Nanobody recognition of a Pedobacter plasmid stabilization system protein

The nanobody covers a mostly helical surface of its target, a plasmid stabilization system protein from Pedobacter, where aromatic and aliphatic side chains lie among acidic and other polar groups. All structures and binding effects described here are computed, not measured.

Target sequence: MEYDAVFSSHVKDELQESYDWYEGKQLGLGERFLTIIERAVSTICRHPAAFSIKLNKFREYPVPKFLYVIIYEIVPDKGGVYILHVFNTYLNPKKK

Starting nanobody: QVQLQESGGGLEQPGGSLRLSCATSGVEFIILEMGWYRQAPGKQRELVATFYNSRIPEYADFVEGRFTISRDNAKNTVYLQMNGLRPEDTAVYYCHARVLVLPNFRPTDYWGQGTQVTVSS

Here is the predicted structure of the unmutated complex.
């Protein structure tokens, strides 16, 4: 059973800022970043419980190549995965 | 659904100026490209100015330095400053955005309803 992703408004802003930042560094890099995030979210939706709980009911998915982490919560009653944050672990090591 | 809301069109004399604005609103999306196209009667819709994949603007040759596109990221709004207007600039001006619709990351094009710009002697 595949779960459905729901994005918080914070993640929308985080993704837009990261896209603009990477695209400003190199044309096409922001597009690559979004592709990696899409694949990560797809993996989470297929296997939502595969990653351990770090704090309360929140889970962390380490995004390869970009040193990003996806913070999410499973809502089994709705068949949903709530994507709460996407942030850079190198720049924000203590951000939760 | 993404919605594009245009404003700023109207009637102007040759050599005059107008400023068009376009704001986005709607469901969760990431803006990839945003800009302006125009369509004169009996002609095909053509690019005027846009931001492609970055903050770098691109202009059609007929603009000849007269128009300037700018963007306010905080408001998801794009502007077109039109100076040195000519009668051949008379057209319906359309806001265009290419966005990535969340959560399925689907690239989609959206168009505004258009705003009329008329330049007459």
């Amino acid at each position: 059973m595949e779960y459905d992703a729901v994005f918080s408004s914070h993640v929308k802003d985080e993704l837009q800022e990261s896209y603009d930042w990477y695209e400003g560094k190199q044309l096409g890099l922001g597009e690559r970043f979004l592709t990696i995030i899409e694949r990560a979210v797809s993996t989470i939706c297929r296997h939502p419980a595969a990653f351990s709980i770090k704090l309360n009911k929140f889970r962390e998915y380490p995004v390869p190549k970009f040193l990003y982490v996806i913070i999410y919560e499973i809502v089994p009653d709705k068949g949903g995965v709530y994507i709460l944050h996407v942030f850079n672990t190198y720049l924000n090591p203590k951000k939760k | 659904q993404v919605q594009l809301q245009e404003s700023g069109g109207g009637l102007e004399q040759p050599g005059g100026s107008l400023r068009l604005s376009c704001a986005t609103s709607g469901v969760e999306f990431i803006i990839l490209e945003m800009g302006w196209y125009r369509q004169a009667p009996g002609k095909q819709r053509e690019l005027v100015a846009t931001f492609y994949n970055s903050r770098i603007p691109e202009y059609a040759d007929f603009v000849e330095g007269r128009f300037t596109i700018s963007r306010d990221n905080a408001k998801n709004t794009v502007y077109l400053q039109m100076n040195g207007l000519r009668p051949e600039d008379t057209a319906v001006y359309y806001c265009h955005a290419r966005v990535l619709v969340l959560p399925n990351f689907r690239p989609t094009d959206y168009w505004g309803q258009g705003t009329q710009v008329t330049v007459s002697s």

Numbering is sequential along each chain rather than by an antibody scheme. Replacements are always in the binder, and each mutant is made from and compared with the current lead, initially the starting nanobody.

(1) Leu32Phe+Arg55Lys+Phe105Leu alters all three binding loops. Leu32 rests on target Tyr19, Arg55 grazes target Asp20, and Phe105 lies against target Phe7, Ile37 and Glu38. With these replacements in place, predicted binding falls sharply. No reliable complex emerges, though exchanging aliphatic and aromatic shapes may spoil the fit.

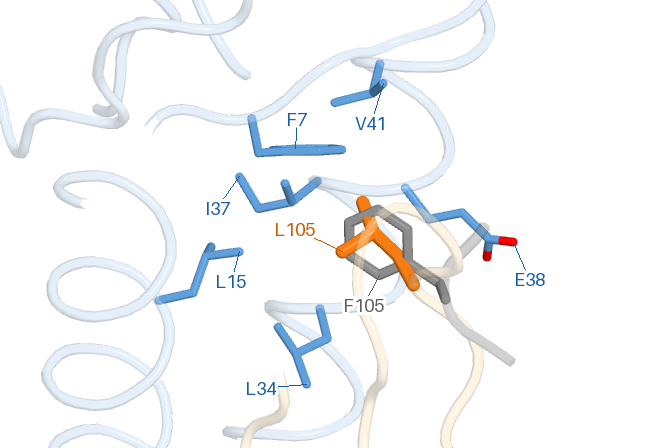
Phe105Leu beside target Phe7, Ile37 and Glu38, with the old side chain gray, the new one orange and target residues blue. Here and below, any dashes link polar atoms that lie close in one sampled model; only those that persist from model to model count as bonds in the text.

(2) Glu28Tyr+Ile31Gln+Phe105Arg changes Phe105 along with Glu28, which touches target Lys12, and Ile31, whose backbone hydrogen-bonds to target Gln16. Assuming the binder acquires these replacements, the complex is expected to be far less stable. Its geometry is uncertain, but arginine plausibly suits the partly nonpolar site poorly.

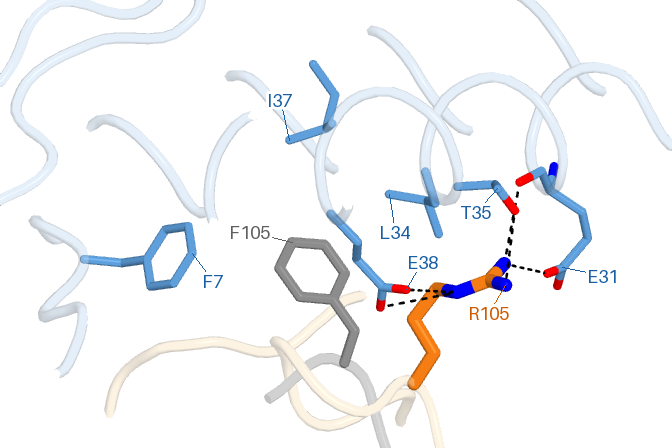
Phe105Arg with target Phe7, Leu34, Ile37 and Glu38.

(3) Ile30Val+Leu102Ile modifies two residues that meet target Lys12 and Leu15, the first also reaching target Gln16 and the second target Phe7. Relative to the current lead, the pair is predicted to be detrimental to binding. New contacts cannot be assigned, although shortening residue 30 may leave a gap.

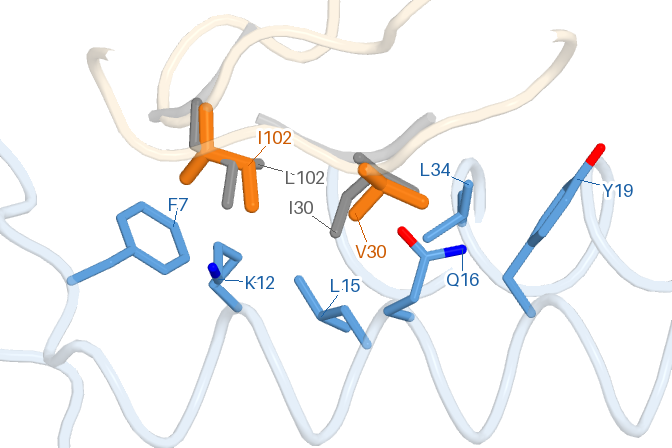
Ile30Val+Leu102Ile with target Phe7, Lys12, Leu15 and Gln16.

(4) Ser54Arg+Leu102Gln replaces a serine without a steady partner and the leucine against target Phe7, Lys12 and Leu15. Upon this change, the modelled complex forms less readily. The binder is not placed reliably; a polar amide among nonpolar neighbours is one possible cause.

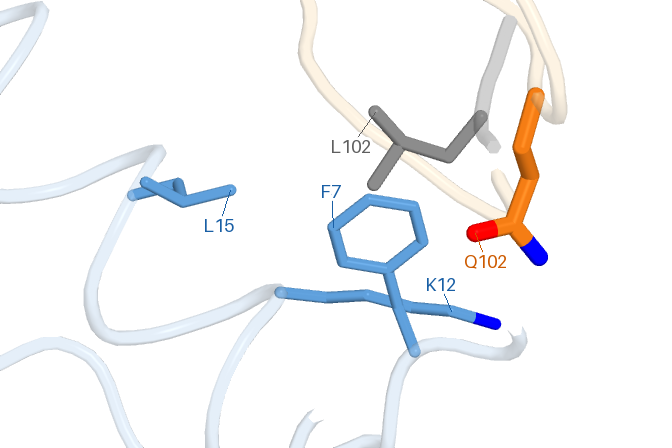
Leu102Gln with target Phe7, Lys12 and Leu15.

(5) Phe29Met+Ile30Thr alters adjacent CDR1 residues: Phe29 brushes target Lys12 and Gln16, while Ile30 sits against both and target Leu15. With the pair in place, computed binding drops steeply. No dependable arrangement results, perhaps because threonine brings a hydroxyl into hydrophobic packing.

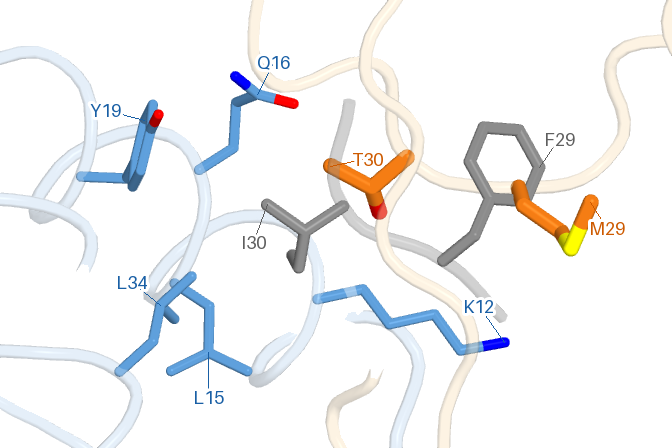
Phe29Met+Ile30Thr with target Lys12, Leu15 and Gln16.

(6) Glu28Tyr+Arg55Tyr+Phe105His replaces the glutamate at target Lys12, the arginine near target Asp20 and the ring against target Phe7 and Ile37. If the binder acquires these replacements, the complex is predicted to be less stable. Contacts are unresolved, but lost charge complementarity or the more polar histidine could contribute.

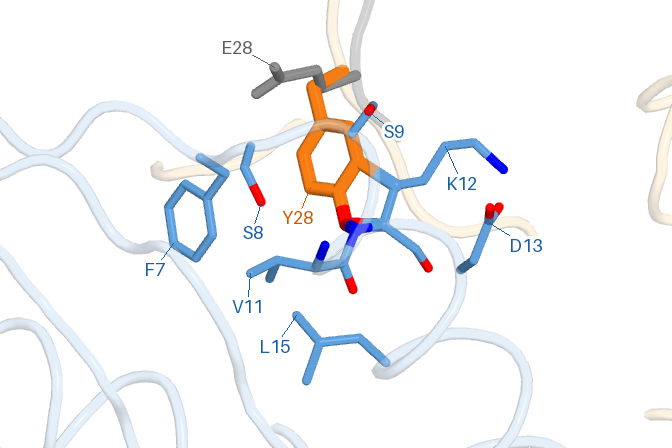
Glu28Tyr with target Ser9, Lys12 and Asp13.

(7) Phe29Met+Leu32Phe+Phe105Leu combines earlier replacements at residues lying, respectively, near target Lys12, on target Tyr19 and against target Phe7. The combination is expected to be detrimental to binding. It gives no trustworthy structure and shares two replacements with the first mutant, suggesting a similar mismatch of shape.

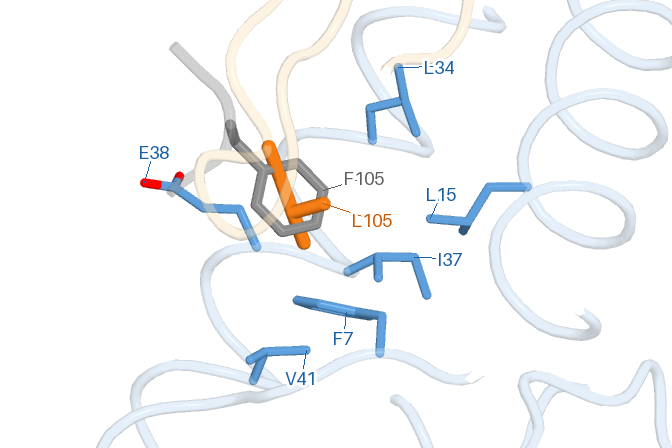
Phe105Leu with target Phe7, Leu34, Ile37 and Glu38.

(8) Phe29Asn+Phe105Tyr changes the ring that skims target Lys12 and Gln16 and the ring against target Phe7, Ile37 and Glu38. Upon these replacements, the complex is predicted to form far less readily. Without a credible bound structure, the effect of a small polar residue at 29 cannot be separated from that of the added hydroxyl.

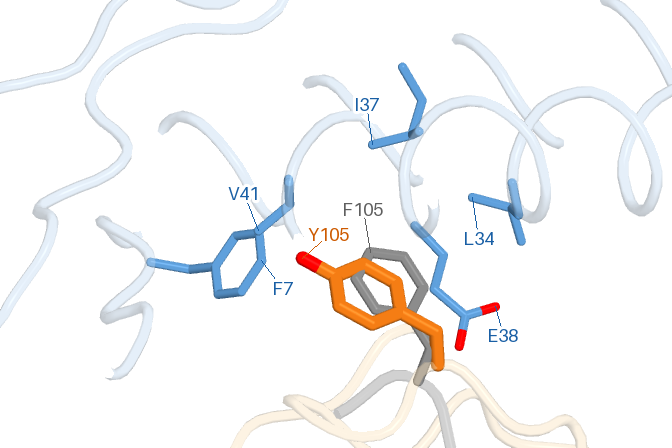
Phe105Tyr with target Phe7, Leu34, Ile37 and Glu38.

(9) Glu28Asp+Phe105Lys shortens the acid at target Lys12 and replaces the ring beside target Phe7 and Ile37. With both in place, modelled binding falls greatly. The new contacts are unknown, but a flexible, charged lysine probably substitutes poorly for an aromatic face.

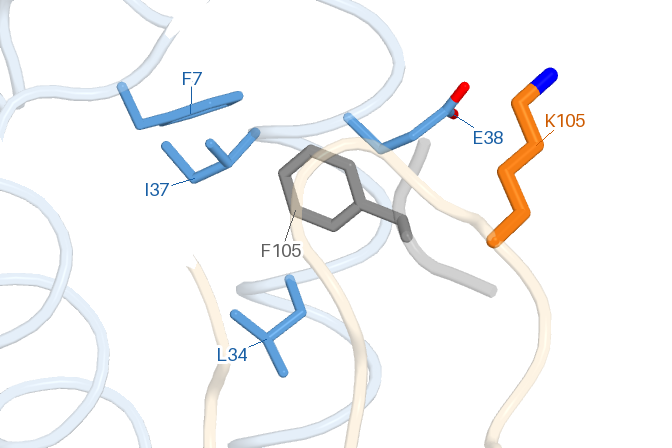
Phe105Lys with target Phe7, Leu34, Ile37 and Glu38.

(10) Phe29Glu+Leu32Phe+Phe105Val again changes the residues near target Lys12, on target Tyr19 and against target Phe7. Should the binder acquire them, the complex is expected to be much less stable. No clear binding mode appears; crowding at 32, lost bulk at 105 or charge at 29 could each be responsible.

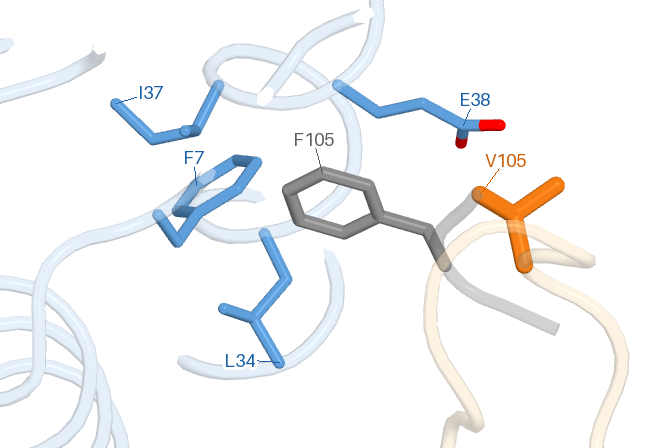
Phe105Val, laid onto the earlier design's pose, with target Phe7, Leu34, Ile37 and Glu38.

(11) Tyr52Val+Ser54Arg+Pro107Phe replaces three residues that lack steady target contacts. The set is predicted to benefit binding and becomes the current lead. Arg54 forms a salt bridge with target Asp20, while binder Arg71 loses its own. Phe107 brushes target Glu31, Val52 has no steady partner, and binder Phe105 gains target Val41. Arginine at 54 may be better placed to meet the acidic helix, although its contribution is not isolated.

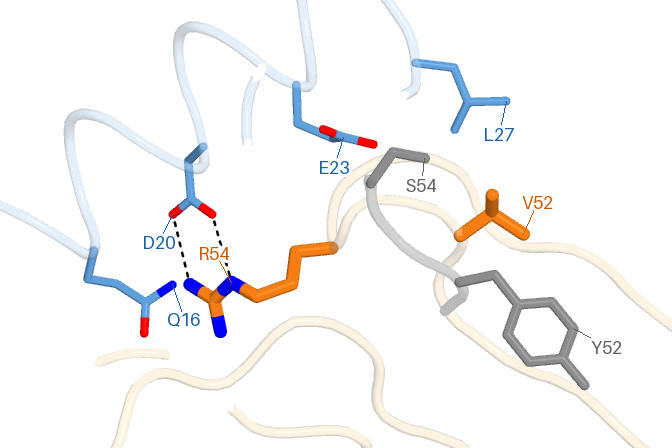
Tyr52Val+Ser54Arg with target Gln16, Asp20, Glu23 and Leu27.

(12) Leu100Asp+Phe105Met changes the leucine on target Leu34 and the ring now touching target Phe7, Ile37, Glu38 and Val41. Upon this change, the computed complex forms much less readily. Its arrangement is doubtful, but a carboxylate probably fits badly against a leucine flanked by acids.

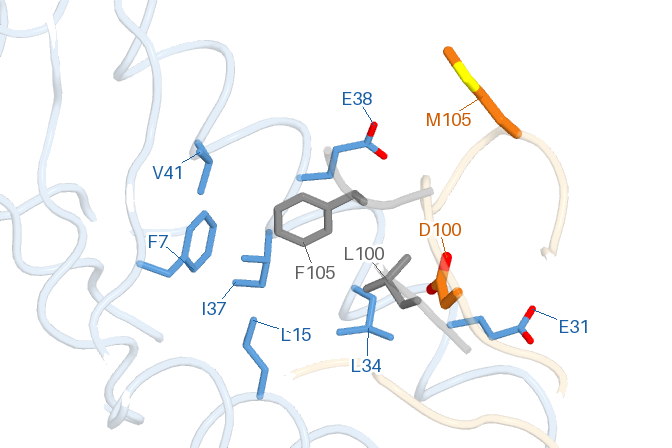
Leu100Asp+Phe105Met, laid onto the earlier design's pose, with target Phe7, Glu31, Leu34 and Glu38.

(13) Glu33Pro+Leu102Ile+Pro103Met replaces a glutamate with no steady partner, the leucine on target Phe7 and Leu15, and the proline on target Phe7. With these in place, predicted binding rises, and the mutant becomes the current lead. Ile102 meets target Phe7 and Lys12, while Pro33 and Met103 only graze target Tyr19 and Phe7, respectively. Binder Leu32 gains target Leu34, binder Val52 gains target Leu27 and a backbone hydrogen bond to target Tyr19, and binder Phe105 loses target Val41. The benefit may therefore come indirectly, through resettling of the loops.

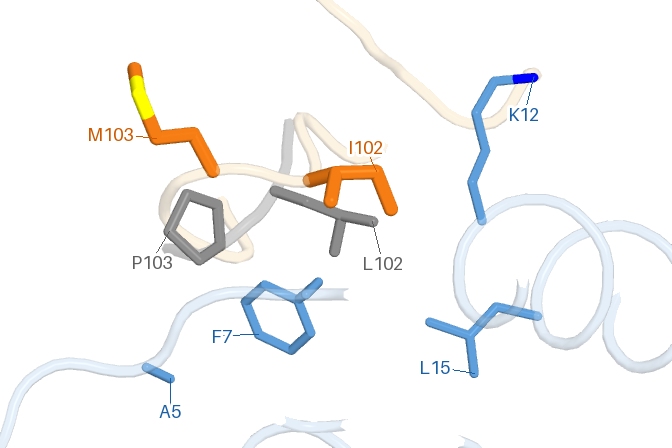
Leu102Ile+Pro103Met with target Ala5, Phe7, Lys12 and Leu15.

(14) Leu32Trp+Ile56Asn changes the leucine between target Tyr19 and Leu34 and the isoleucine on target Gly24. Assuming the binder acquires both, the complex is predicted to be far less stable. No reliable placement is found; tryptophan may be too large, and asparagine may cover the glycine poorly.

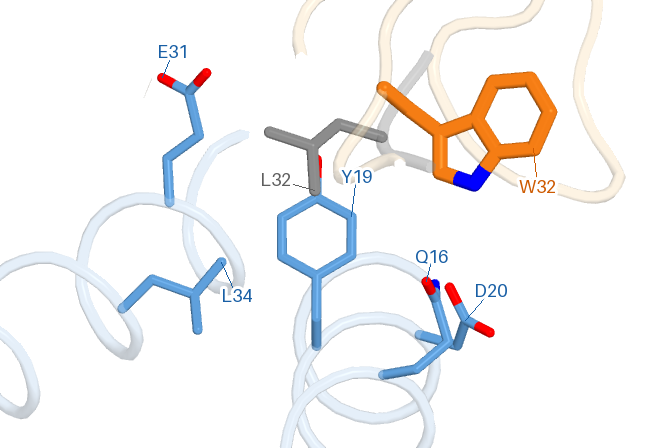
Leu32Trp with target Gln16, Tyr19 and Leu34.

(15) Ile30Val+Leu32Ile+Asn53Ala alters Ile30, on target Leu15 and Gln16, and Leu32, on target Tyr19 and Leu34. Asn53 touches target Tyr19, Asp20 and Glu23 and hydrogen-bonds to the backbone of that aspartate. The set is expected to be strongly detrimental to binding. Val30 and Ile32 keep the same partners and binder Phe107 gains target Thr35, but Ala53 retains only target Glu23. Loss of the amide is a likely cause, though altered CDR1 packing may contribute.

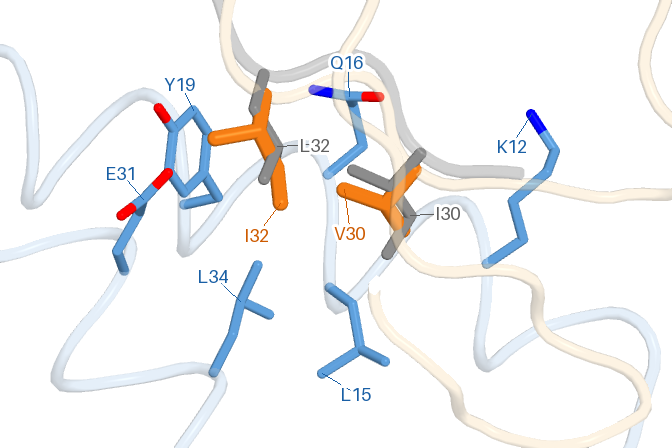
Ile30Val+Leu32Ile with target Leu15, Gln16, Tyr19 and Leu34.

(16) Phe29Leu+Ile31Tyr+Leu32Ile changes residues that respectively skim target Lys12, bond through the backbone to target Gln16, and contact target Tyr19 and Leu34. Upon these replacements, the modelled complex forms far less readily. No dependable contacts are available to explain the loss.

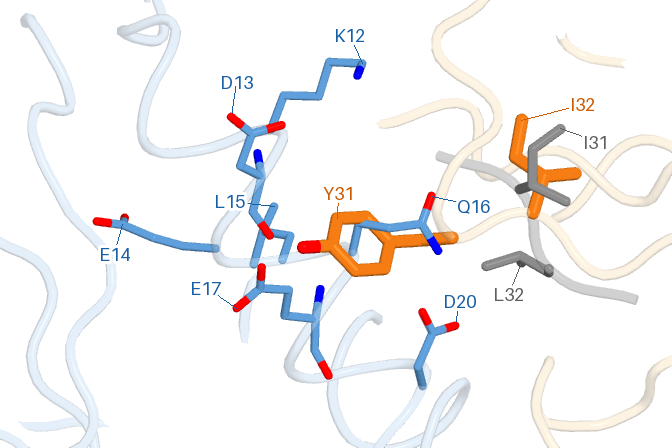
Ile31Tyr+Leu32Ile, laid onto the earlier design's pose, with target Lys12, Gln16 and Asp20.

(17) Glu58Lys+Phe105Tyr replaces a glutamate without steady contacts and the ring against target Phe7, Leu15, Ile37 and Glu38. With the pair in place, predicted binding rises, and both are carried forward. Tyr105 trades target Ile37 for target Leu34, to whose backbone it hydrogen-bonds. Lys58 grazes target Leu27, and binder Val52 gains target Glu23. The new bond and the charge reversal near an acidic surface may both help. The same tyrosine appears in mutant 8, so accompanying residues evidently matter.

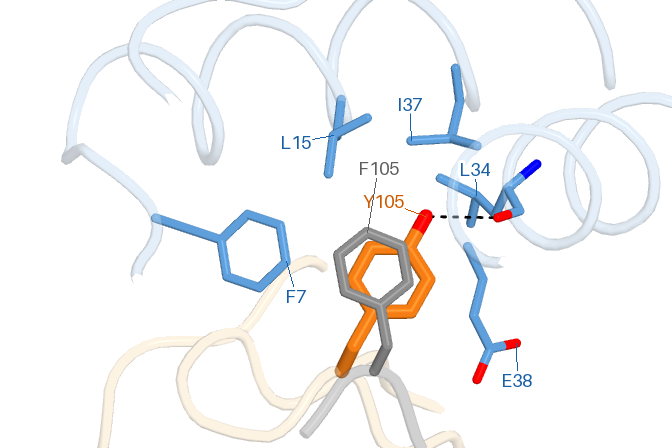
Phe105Tyr with target Phe7, Leu15, Leu34, Ile37 and Glu38.

The best design overall is mutant 17, carrying Glu33Pro+Tyr52Val+Ser54Arg+Glu58Lys+Leu102Ile+Pro103Met+Phe105Tyr+Pro107Phe. It is predicted to bind far better than the starting nanobody, with moderate confidence in the modelled interface.

Final sequence: QVQLQESGGGLEQPGGSLRLSCATSGVEFIILPMGWYRQAPGKQRELVATFVNRRIPKYADFVEGRFTISRDNAKNTVYLQMNGLRPEDTAVYYCHARVLVIMNYRFTDYWGQGTQVTVSS

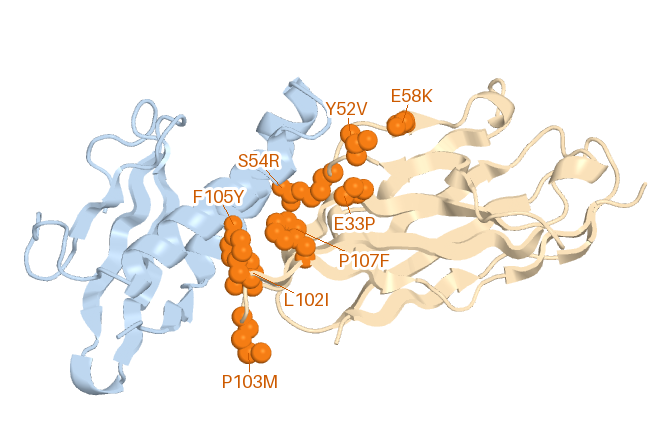
The final complex, with the target pale blue, the binder pale orange and side chains that differ from the start as orange spheres.

The predictions favor a binder that covers target Phe7, Leu15, Tyr19 and Leu34 with closely fitting side chains: Ile30 and Leu32 in CDR1, and Leu100, a branched aliphatic residue at 102 and a six-membered aromatic ring at 105 in CDR3. Around this core they favor polar anchors, namely the Ile31 backbone at target Gln16, Asn53 at the backbone of target Asp20, Arg54 at target Glu17 and Asp20, and Arg98 at target Glu31. They disfavor mutants that shrink residue 30 or 53, reshape 29, 31 or 32, make 100 or 102 polar, or remove the ring at 105. Because every mutant combines replacements, each of these preferences remains an inference.